# A minibinder against the helix and strand face of a bacterial response regulator

A phenylalanine stands out from one helix of the target, a response regulator from a bacterial two-component system. A methionine lies two turns earlier on the same helix, a strand runs alongside, and a second helix lines the far edge with basic side chains. The binder is a helical miniprotein of 68 residues.

Target sequence: MITAKILIVEDEPAIADNLAALLTAKGHKAATCCEGAEGVERARKENFDLILLDVMLPRMSGFDVCKMLRSDPKTTKIKIIMVTGLGRMGDVEEAFRAGADDYLIKPFDSARLFKKIEKVLATP

Starting binder: DSEDREMIEEFEEEARELVEKYGLDEDEFEARIEELRRAARFMSPEEIEERLQEIIQVIIDELFDRRQ

This is the structural model for those sequences.
């Protein structure tokens, strides 16, 4: 079982709290922030293994956050799983092109979330 | 129902472009869509949405596995 320090970038507190609770119950360490710019800043200053990144963020899209993280040597190795709602296949392709490691569509059950987390963390 | 048919058609159009563009498994995609079309007459909108999500997850897995 791989345990990790995970940052959740999600502007809806109920969703962020639910994700944090799921991750903590599984033995991970979870932090949350509600803005993309804060997410980038924290990723640069703290040691995160994985970021769960919502596409729909105020002022800065999750795609922009992903691109910024990939462009900085301090953060380019952090694993990124992007999260969004159903019906946006263009968003899947954009996440792929932005350098995300995986993509998760809401709503999802915890089994699917952890399967993707394990897969991504196992990849060098 | 015409709304259910439109939901499937819109998804299919977007997904097919991605499957073709990145050389994903077209045969599996077409089989899953055809199965959904046949079953959709007996499904609620929520059940149709769940099946579309399953198809999307397969496409996502195929796409991101190529990066590795």
């Amino acid at each position: 079982m791989i345990t990790a320090k995970i940052l959740i970038v999600e502007d809806e507190p109920a969703i962020a709290d639910n994700l944090a609770a799921l991750l903590t119950a599984k033995g991970h360490k979870a932090a949350t922030c509600c803005e993309g710019a804060e997410g980038v800043e924290r990723a640069r200053k703290e040691n995160f293994d994985l970021i769960l990144l919502d596409v729909m963020l105020p002022r800065m899209s999750g795609f922009d956050v992903c691109k910024m993280l990939r462009s900085d040597p301090k953060t380019t190795k952090i694993k990124i799983i992007m999260v969004t709602g159903l019906g946006r296949m263009g968003d899947v392709e954009e996440a792929f092109r932005a350098g995300a490691d995986d993509y998760l569509i809401k709503p999802f059950d915890s089994a699917r979330l952890f399967k993707k987390i394990e897969k991504v963390l196992a990849t060098p | 129902d015409s709304e259910d048919r439109e939901m499937i058609e819109e998804f299919e159009e977007e997904a097919r472009e991605l499957v073709e563009k990145y050389g994903l498994d077209e045969d599996e995609f077409e089989a899953r869509i055809e199965e959904l079309r046949r079953a959709a007459r007996f499904m609620s909108p929520e059940e149709i949405e769940e099946r579309l999500q399953e198809i999307i997850q397969v496409i996502i897995d195929e796409l991101f596995d190529r990066r590795q």

Every structure and outcome here reflects how a prediction model sees the interface, and none comes from an experiment.

The phenylalanine is target F96 and the methionine is target M89. The binder's first helix lies against M89, E93 and F96. Its third helix runs between that target helix and the strand carrying Y103 and I105, and reaches across to R112, K116 and K119. Each design makes one swap in the binder and is compared with the parent sequence, meaning the best one so far.

## The third helix and target F96

The first design, L63V, ranks far lower than the parent sequence. Binder L63, late in the third helix, packs against target F96, but with valine there the model finds no convincing placement for the binder. Valine is shorter and branches at the β carbon, so it probably reaches the ring poorly, and it is also less comfortable in a helix.

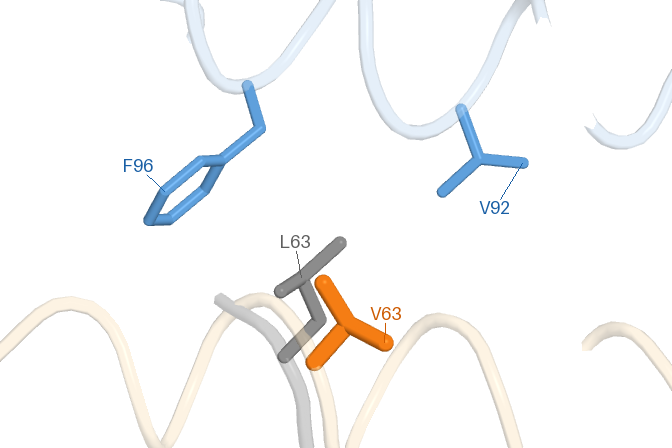
Binder swap L63V beside target V92 and F96, with the old side chain in gray, the new one in orange and target residues in blue. Each close-up shows one of several predicted models, with close polar atoms joined by dashes; the text goes by what most predictions agree on, which may be fewer bonds.

With L63M, predicted affinity decreases. Methionine still lies against target F96, but binder F64 loses target A95 and binder R67 loses its hydrogen bond to the F96 backbone. Further back along the helix, binder Q57 picks up target L104 and the backbones of Y103 and I105. The helix seems to settle differently, suggesting that leucine's shape matters as well as its hydrophobicity.

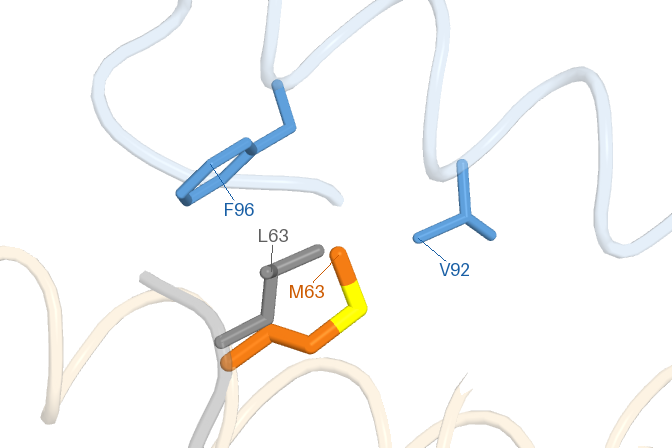
Binder swap L63M with target V92 and F96.

## Around the rim

E49V comes out about level in the prediction. Binder E49, early in the third helix, rests against target L86, while the valine makes no consistent contact. That peripheral touch apparently contributes little, and the parent sequence stays.

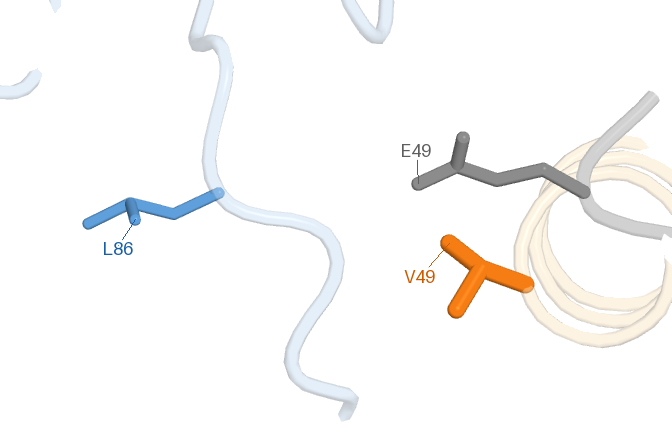
Binder swap E49V near target L86.

Y22F is inferior by the score. Binder Y22, in the first helix, packs against target E93 and F96 and hydrogen-bonds to E93. Phenylalanine preserves the packing but has no hydroxyl to offer the carboxylate. Since that group is the only chemical difference, the hydrogen bond is the likely value of tyrosine here.

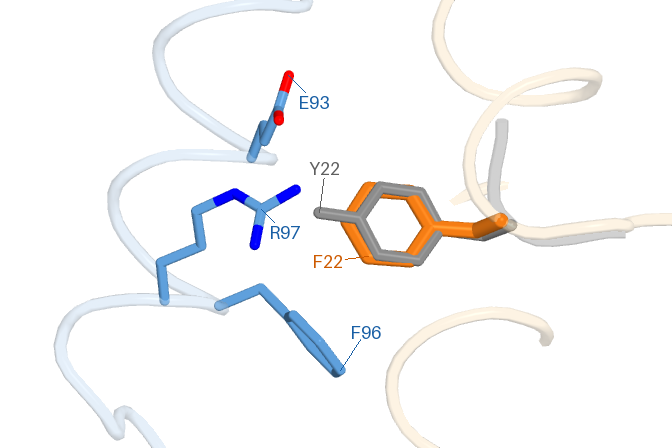
Binder swap Y22F with target E93, F96 and R97.

R67Q leaves the ranking essentially unchanged and is not kept. At the end of the third helix, binder R67 leans on target F96 and hydrogen-bonds to its backbone. Glutamine keeps the packing and bonds to the backbone of target A100 instead, while binder K21 stops packing on target E93. The positive charge at 67 appears unnecessary.

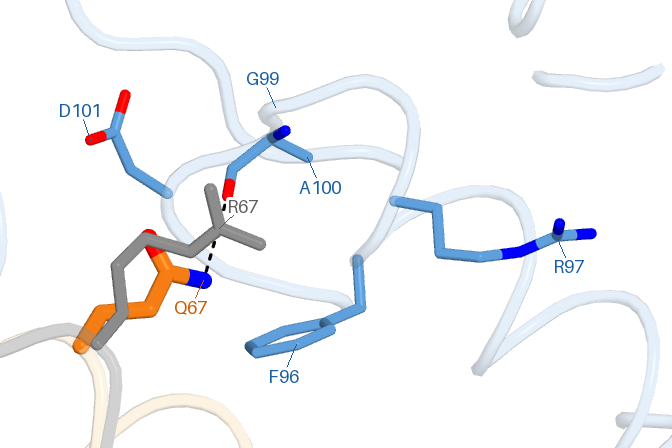
Binder swap R67Q with target F96, R97, G99, A100 and D101.

For Q68Y, predicted affinity stays about the same. Q68 is the binder's last residue and touches T123 in the target's tail, whereas tyrosine finds no lasting partner. Chain ends tend to be mobile, which may be why neither side chain offers an advantage.

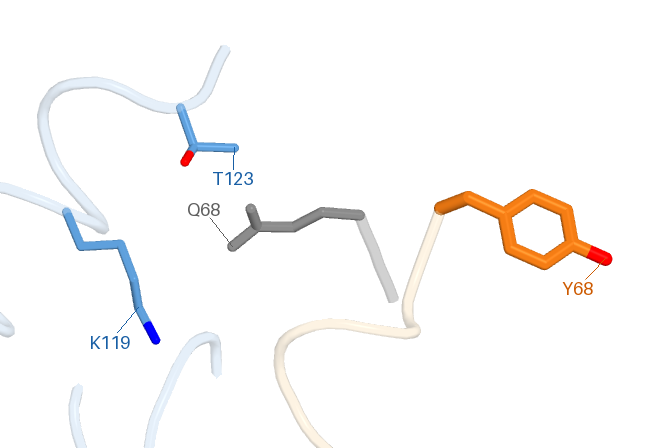
Binder swap Q68Y near target K119 and T123.

## The first helix and the loop after it

D25P ranks higher and becomes the new parent sequence. Position 25 sits in a binder loop, where neither aspartate nor proline has a stable contact with the target. The only interface change is that binder F64 loses target A95, so the contacts do not explain the gain. Proline restricts the backbone and might steady the loop, but that is conjecture.

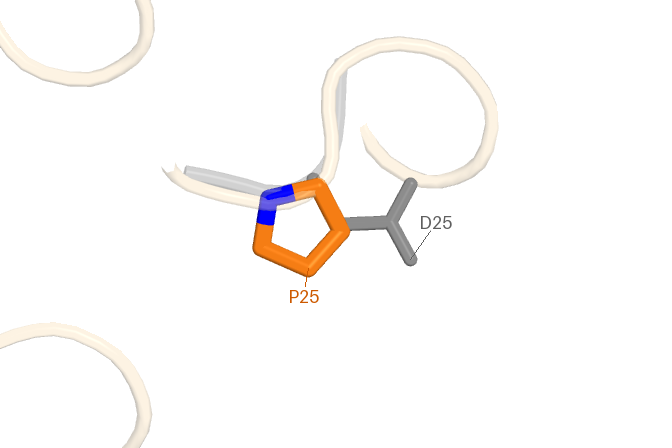
Binder swap D25P, with no target residue close enough to be drawn.

L18F ties, near enough, with this new parent sequence, and leucine stays. Both side chains pack from the first helix against target M89 and E93. Binder Q57 also gains hydrogen bonds to the backbones of target Y103 and I105, without any net benefit. There seems to be room for a ring at 18, but no reward for it.

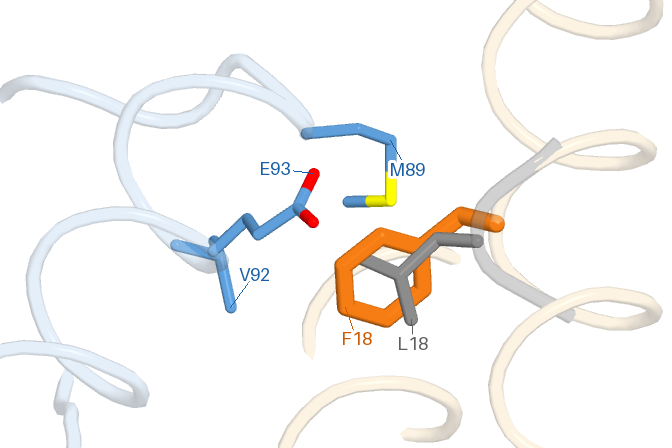
Binder swap L18F with target M89, V92 and E93.

## Along the third helix

L63E comes out far behind in the prediction. Leucine's packing on target F96 gives way to a complex the model cannot place reliably. A carboxylate here would probably have to shed water against a nonpolar surface. Taken with valine and methionine, this suggests that the position needs hydrophobicity, reach and the right shape together.

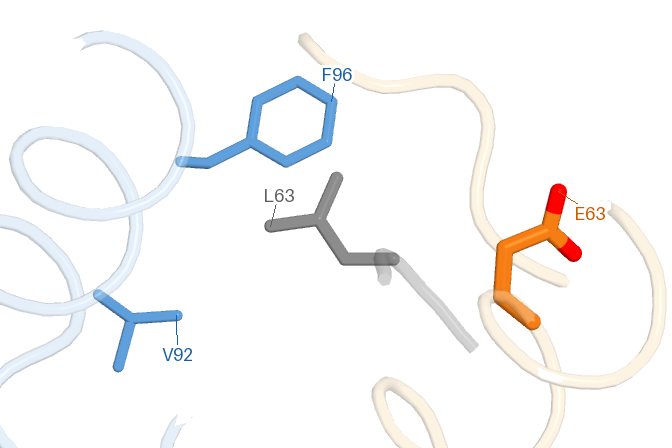
Binder swap L63E, laid onto the earlier design's pose, with target V92 and F96.

With Q57N, predicted affinity increases, and the swap joins D25P in the parent sequence. Residue 57 packs against target R112 both before and after, and binder I56 loses its contact with target I105. Asparagine keeps the amide on a side chain one methylene shorter. That may sit more easily beside the arginine, though the contacts give no clear reason.

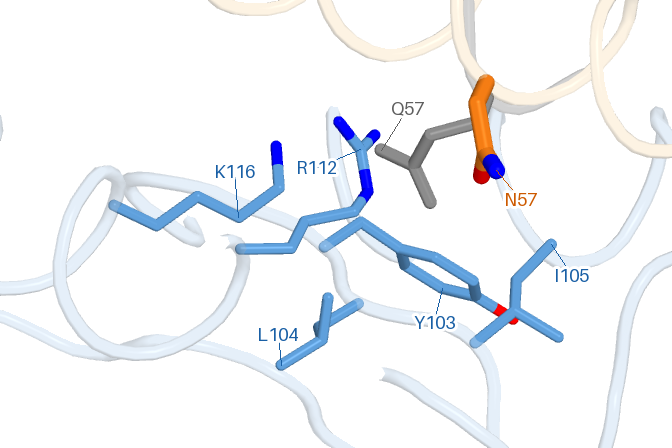
Binder swap Q57N with target Y103, L104, I105, R112 and K116.

F64W ranks far lower. Binder F64 fits between target F96 and the stretch from A100 through Y103, where a loop runs into the strand. With tryptophan, no dependable binding arrangement emerges. The likely reading is that this hollow accommodates a phenyl ring but not the larger indole.

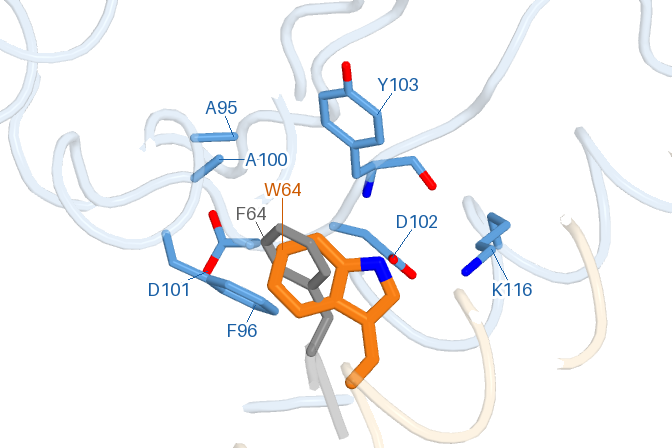
Binder swap F64W with target A95, F96, A100 to Y103 and K116.

Q53K is neither superior nor inferior by the score, so glutamine remains. In the present parent sequence, binder Q53 only grazes target I105, and lysine makes no persistent contact at all. With so little engagement, either polar side chain can presumably face the solvent.

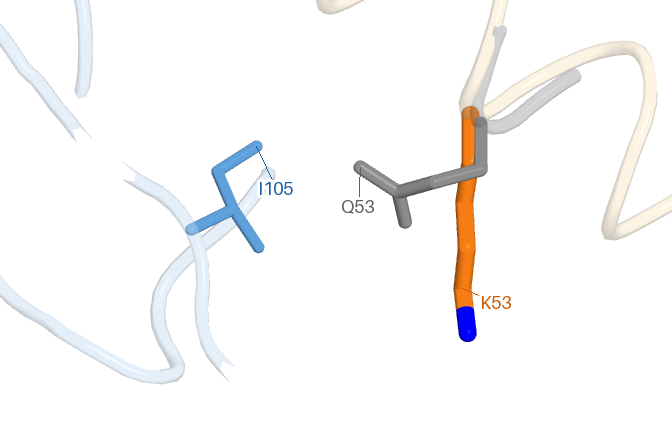
Binder swap Q53K near target I105.

## Around target M89 and the neighboring loops

With E14W, predicted affinity decreases sharply. Binder E14, in the first helix, packs against target M89. Tryptophan does too, adding a hydrogen bond to the M89 backbone and packing on target V92, while binder Q53 gains a bond to the backbone of target P107. However, binder L18 and I59 both lose M89. The indole may be wedging into space at its neighbors' expense, so new contacts on the swapped residue can mislead.

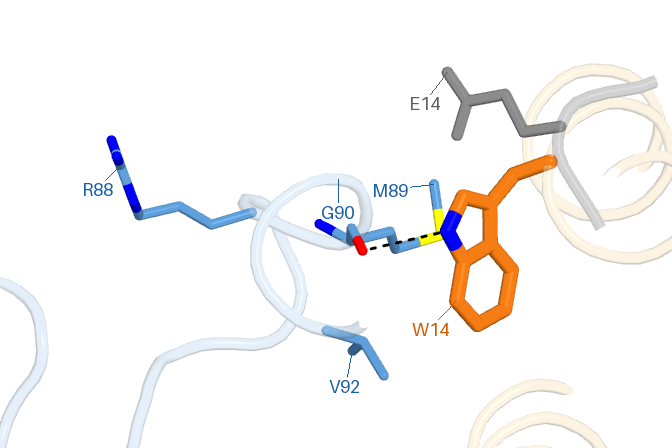
Binder swap E14W with target R88, M89, G90 and V92.

I56S comes out ahead in the prediction and is carried forward with D25P and Q57N. Isoleucine at this third-helix position packs on target M89, whereas serine only brushes G87, M89 and I105. Meanwhile, binder E14 gains a hydrogen bond to the M89 backbone, and binder Q53 gains one to the P107 backbone. Removing bulk plausibly lets the binder seat better, with the benefit appearing at other residues.

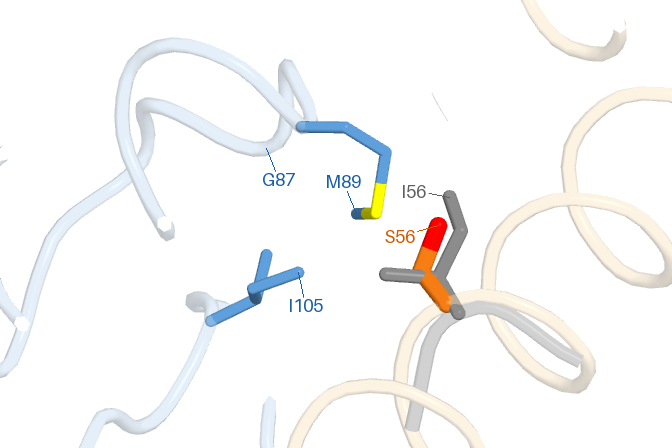
Binder swap I56S with target G87, M89 and I105.

Q53K, now on the parent sequence containing S56, again ranks about the same. This time glutamine has a hydrogen bond to the backbone of target P107. Lysine makes that bond too and also packs against target I105. Either side chain can act as a donor, and the extra packing brings no evident gain, so Q53 stays.

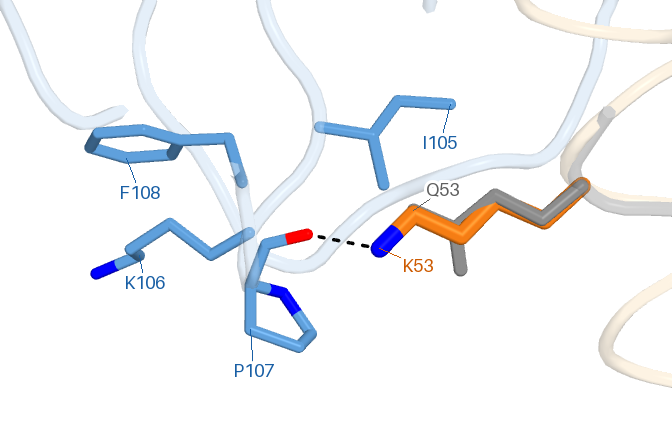
Binder swap Q53K with target I105, K106, P107 and F108.

## Both sides of the target's F96 helix

F64M is inferior by the score. Where phenylalanine touches target F96, A100, D101, D102 and Y103, methionine holds on to just F96 and D102. Binder R67 gains target G99, which does not make up the difference. A slim, flexible chain seems to underfill the hollow that tryptophan probably overfills.

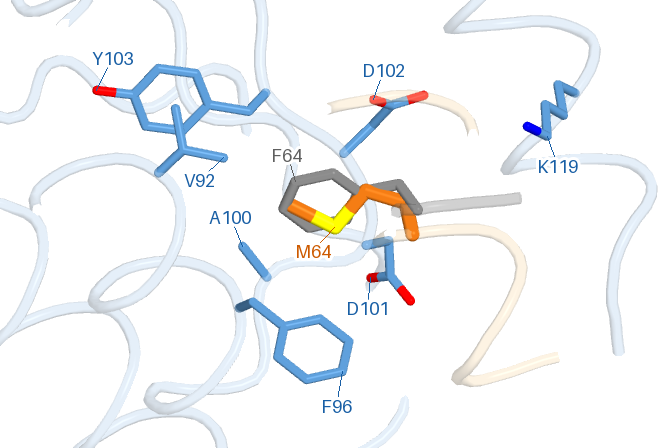
Binder swap F64M with target V92, F96, A100 to Y103 and K119.

K21R makes no real difference to predicted affinity and is not adopted. From the first helix, both lysine and arginine pack against target E93 and form a salt bridge with it. Arginine also avoids lysine's close approach to the like-charged target R97, but that relief does not show in the outcome. Either basic residue appears to serve.

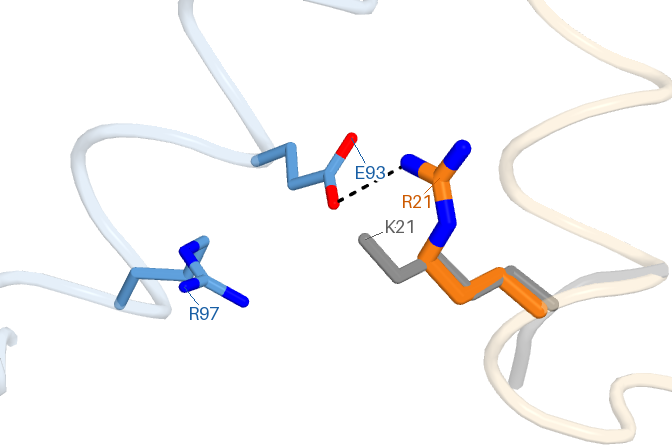
Binder swap K21R with target E93 and R97.

E14W, tried on the current parent sequence, falls far behind in the prediction once more. Binder E14 by now has a salt bridge to target R88, as well as its packing and backbone hydrogen bond at M89. Tryptophan keeps the M89 interactions and adds target V92, but gives up the salt bridge. That loss may contribute, yet the swap fares as badly in the earlier setting without the bridge, so bulk is probably part of the problem.

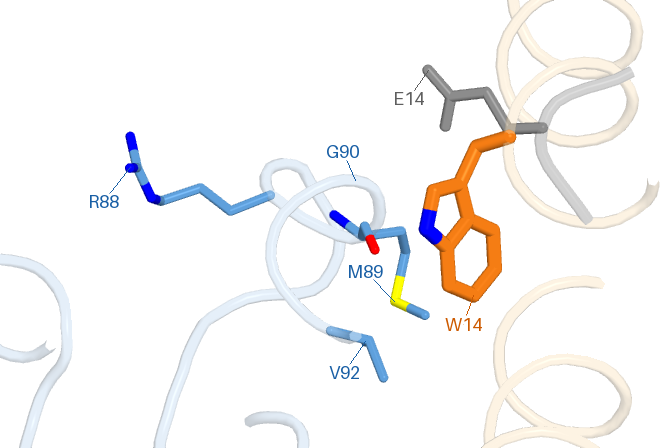
Binder swap E14W with target R88, M89, G90 and V92.

R67A ranks level with the parent sequence, which is retained. Alanine still touches target F96 but loses the hydrogen bond to its backbone. Together with the glutamine result, this suggests that both the bond and the long side chain are dispensable.

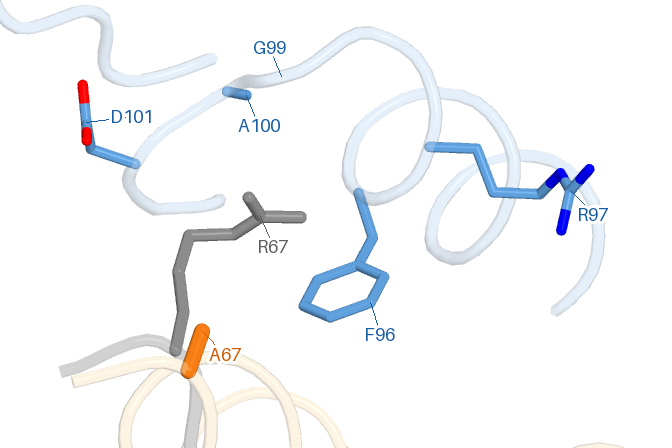
Binder swap R67A with target F96, R97, G99, A100 and D101.

## What this surface asks of a binder

The best design is D25P+I56S+Q57N. It ranks far higher than the starting binder, and its interface is predicted with confidence.

Best binder: DSEDREMIEEFEEEARELVEKYGLPEDEFEARIEELRRAARFMSPEEIEERLQEISNVIIDELFDRRQ

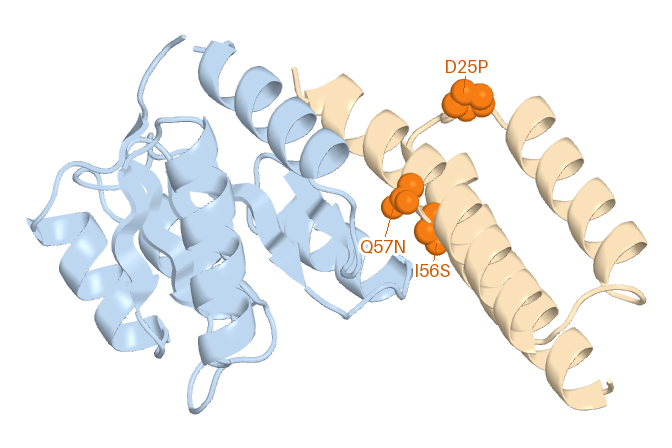
The whole final complex, with the target in pale blue, the binder in pale orange and the side chains that differ from the start as orange spheres.

The predictions favor a closely fitted hydrophobic core around target F96: leucine at binder 63 against the ring, and phenylalanine at binder 64 between the ring and target A100 to Y103. Binder I60 covers target V92, Y103 and I105, and binder I59 and L18 pack on M89. The two isoleucines are never swapped, so their importance is inferred from their contacts alone.

Around that core, the model prefers tyrosine at binder 22, with its hydroxyl on target E93, and glutamate over tryptophan at binder 14, beside target R88 and M89. Binder D61 pairs with target R112 and K116, and binder D65 with K119. These acids suit the basic helix, though they too are untested.

The predicted gains come from a small serine at binder 56, a shorter amide at 57 and a loop proline at 25, none of which adds hydrophobic packing on the target. Binder positions 18, 21, 49, 53, 67 and 68 tolerate the alternatives tried. What the predictions disfavor is tryptophan at 14 or 64, methionine at 63 or 64, loss of the hydroxyl at 22, and above all a short or acidic replacement for the leucine facing target F96.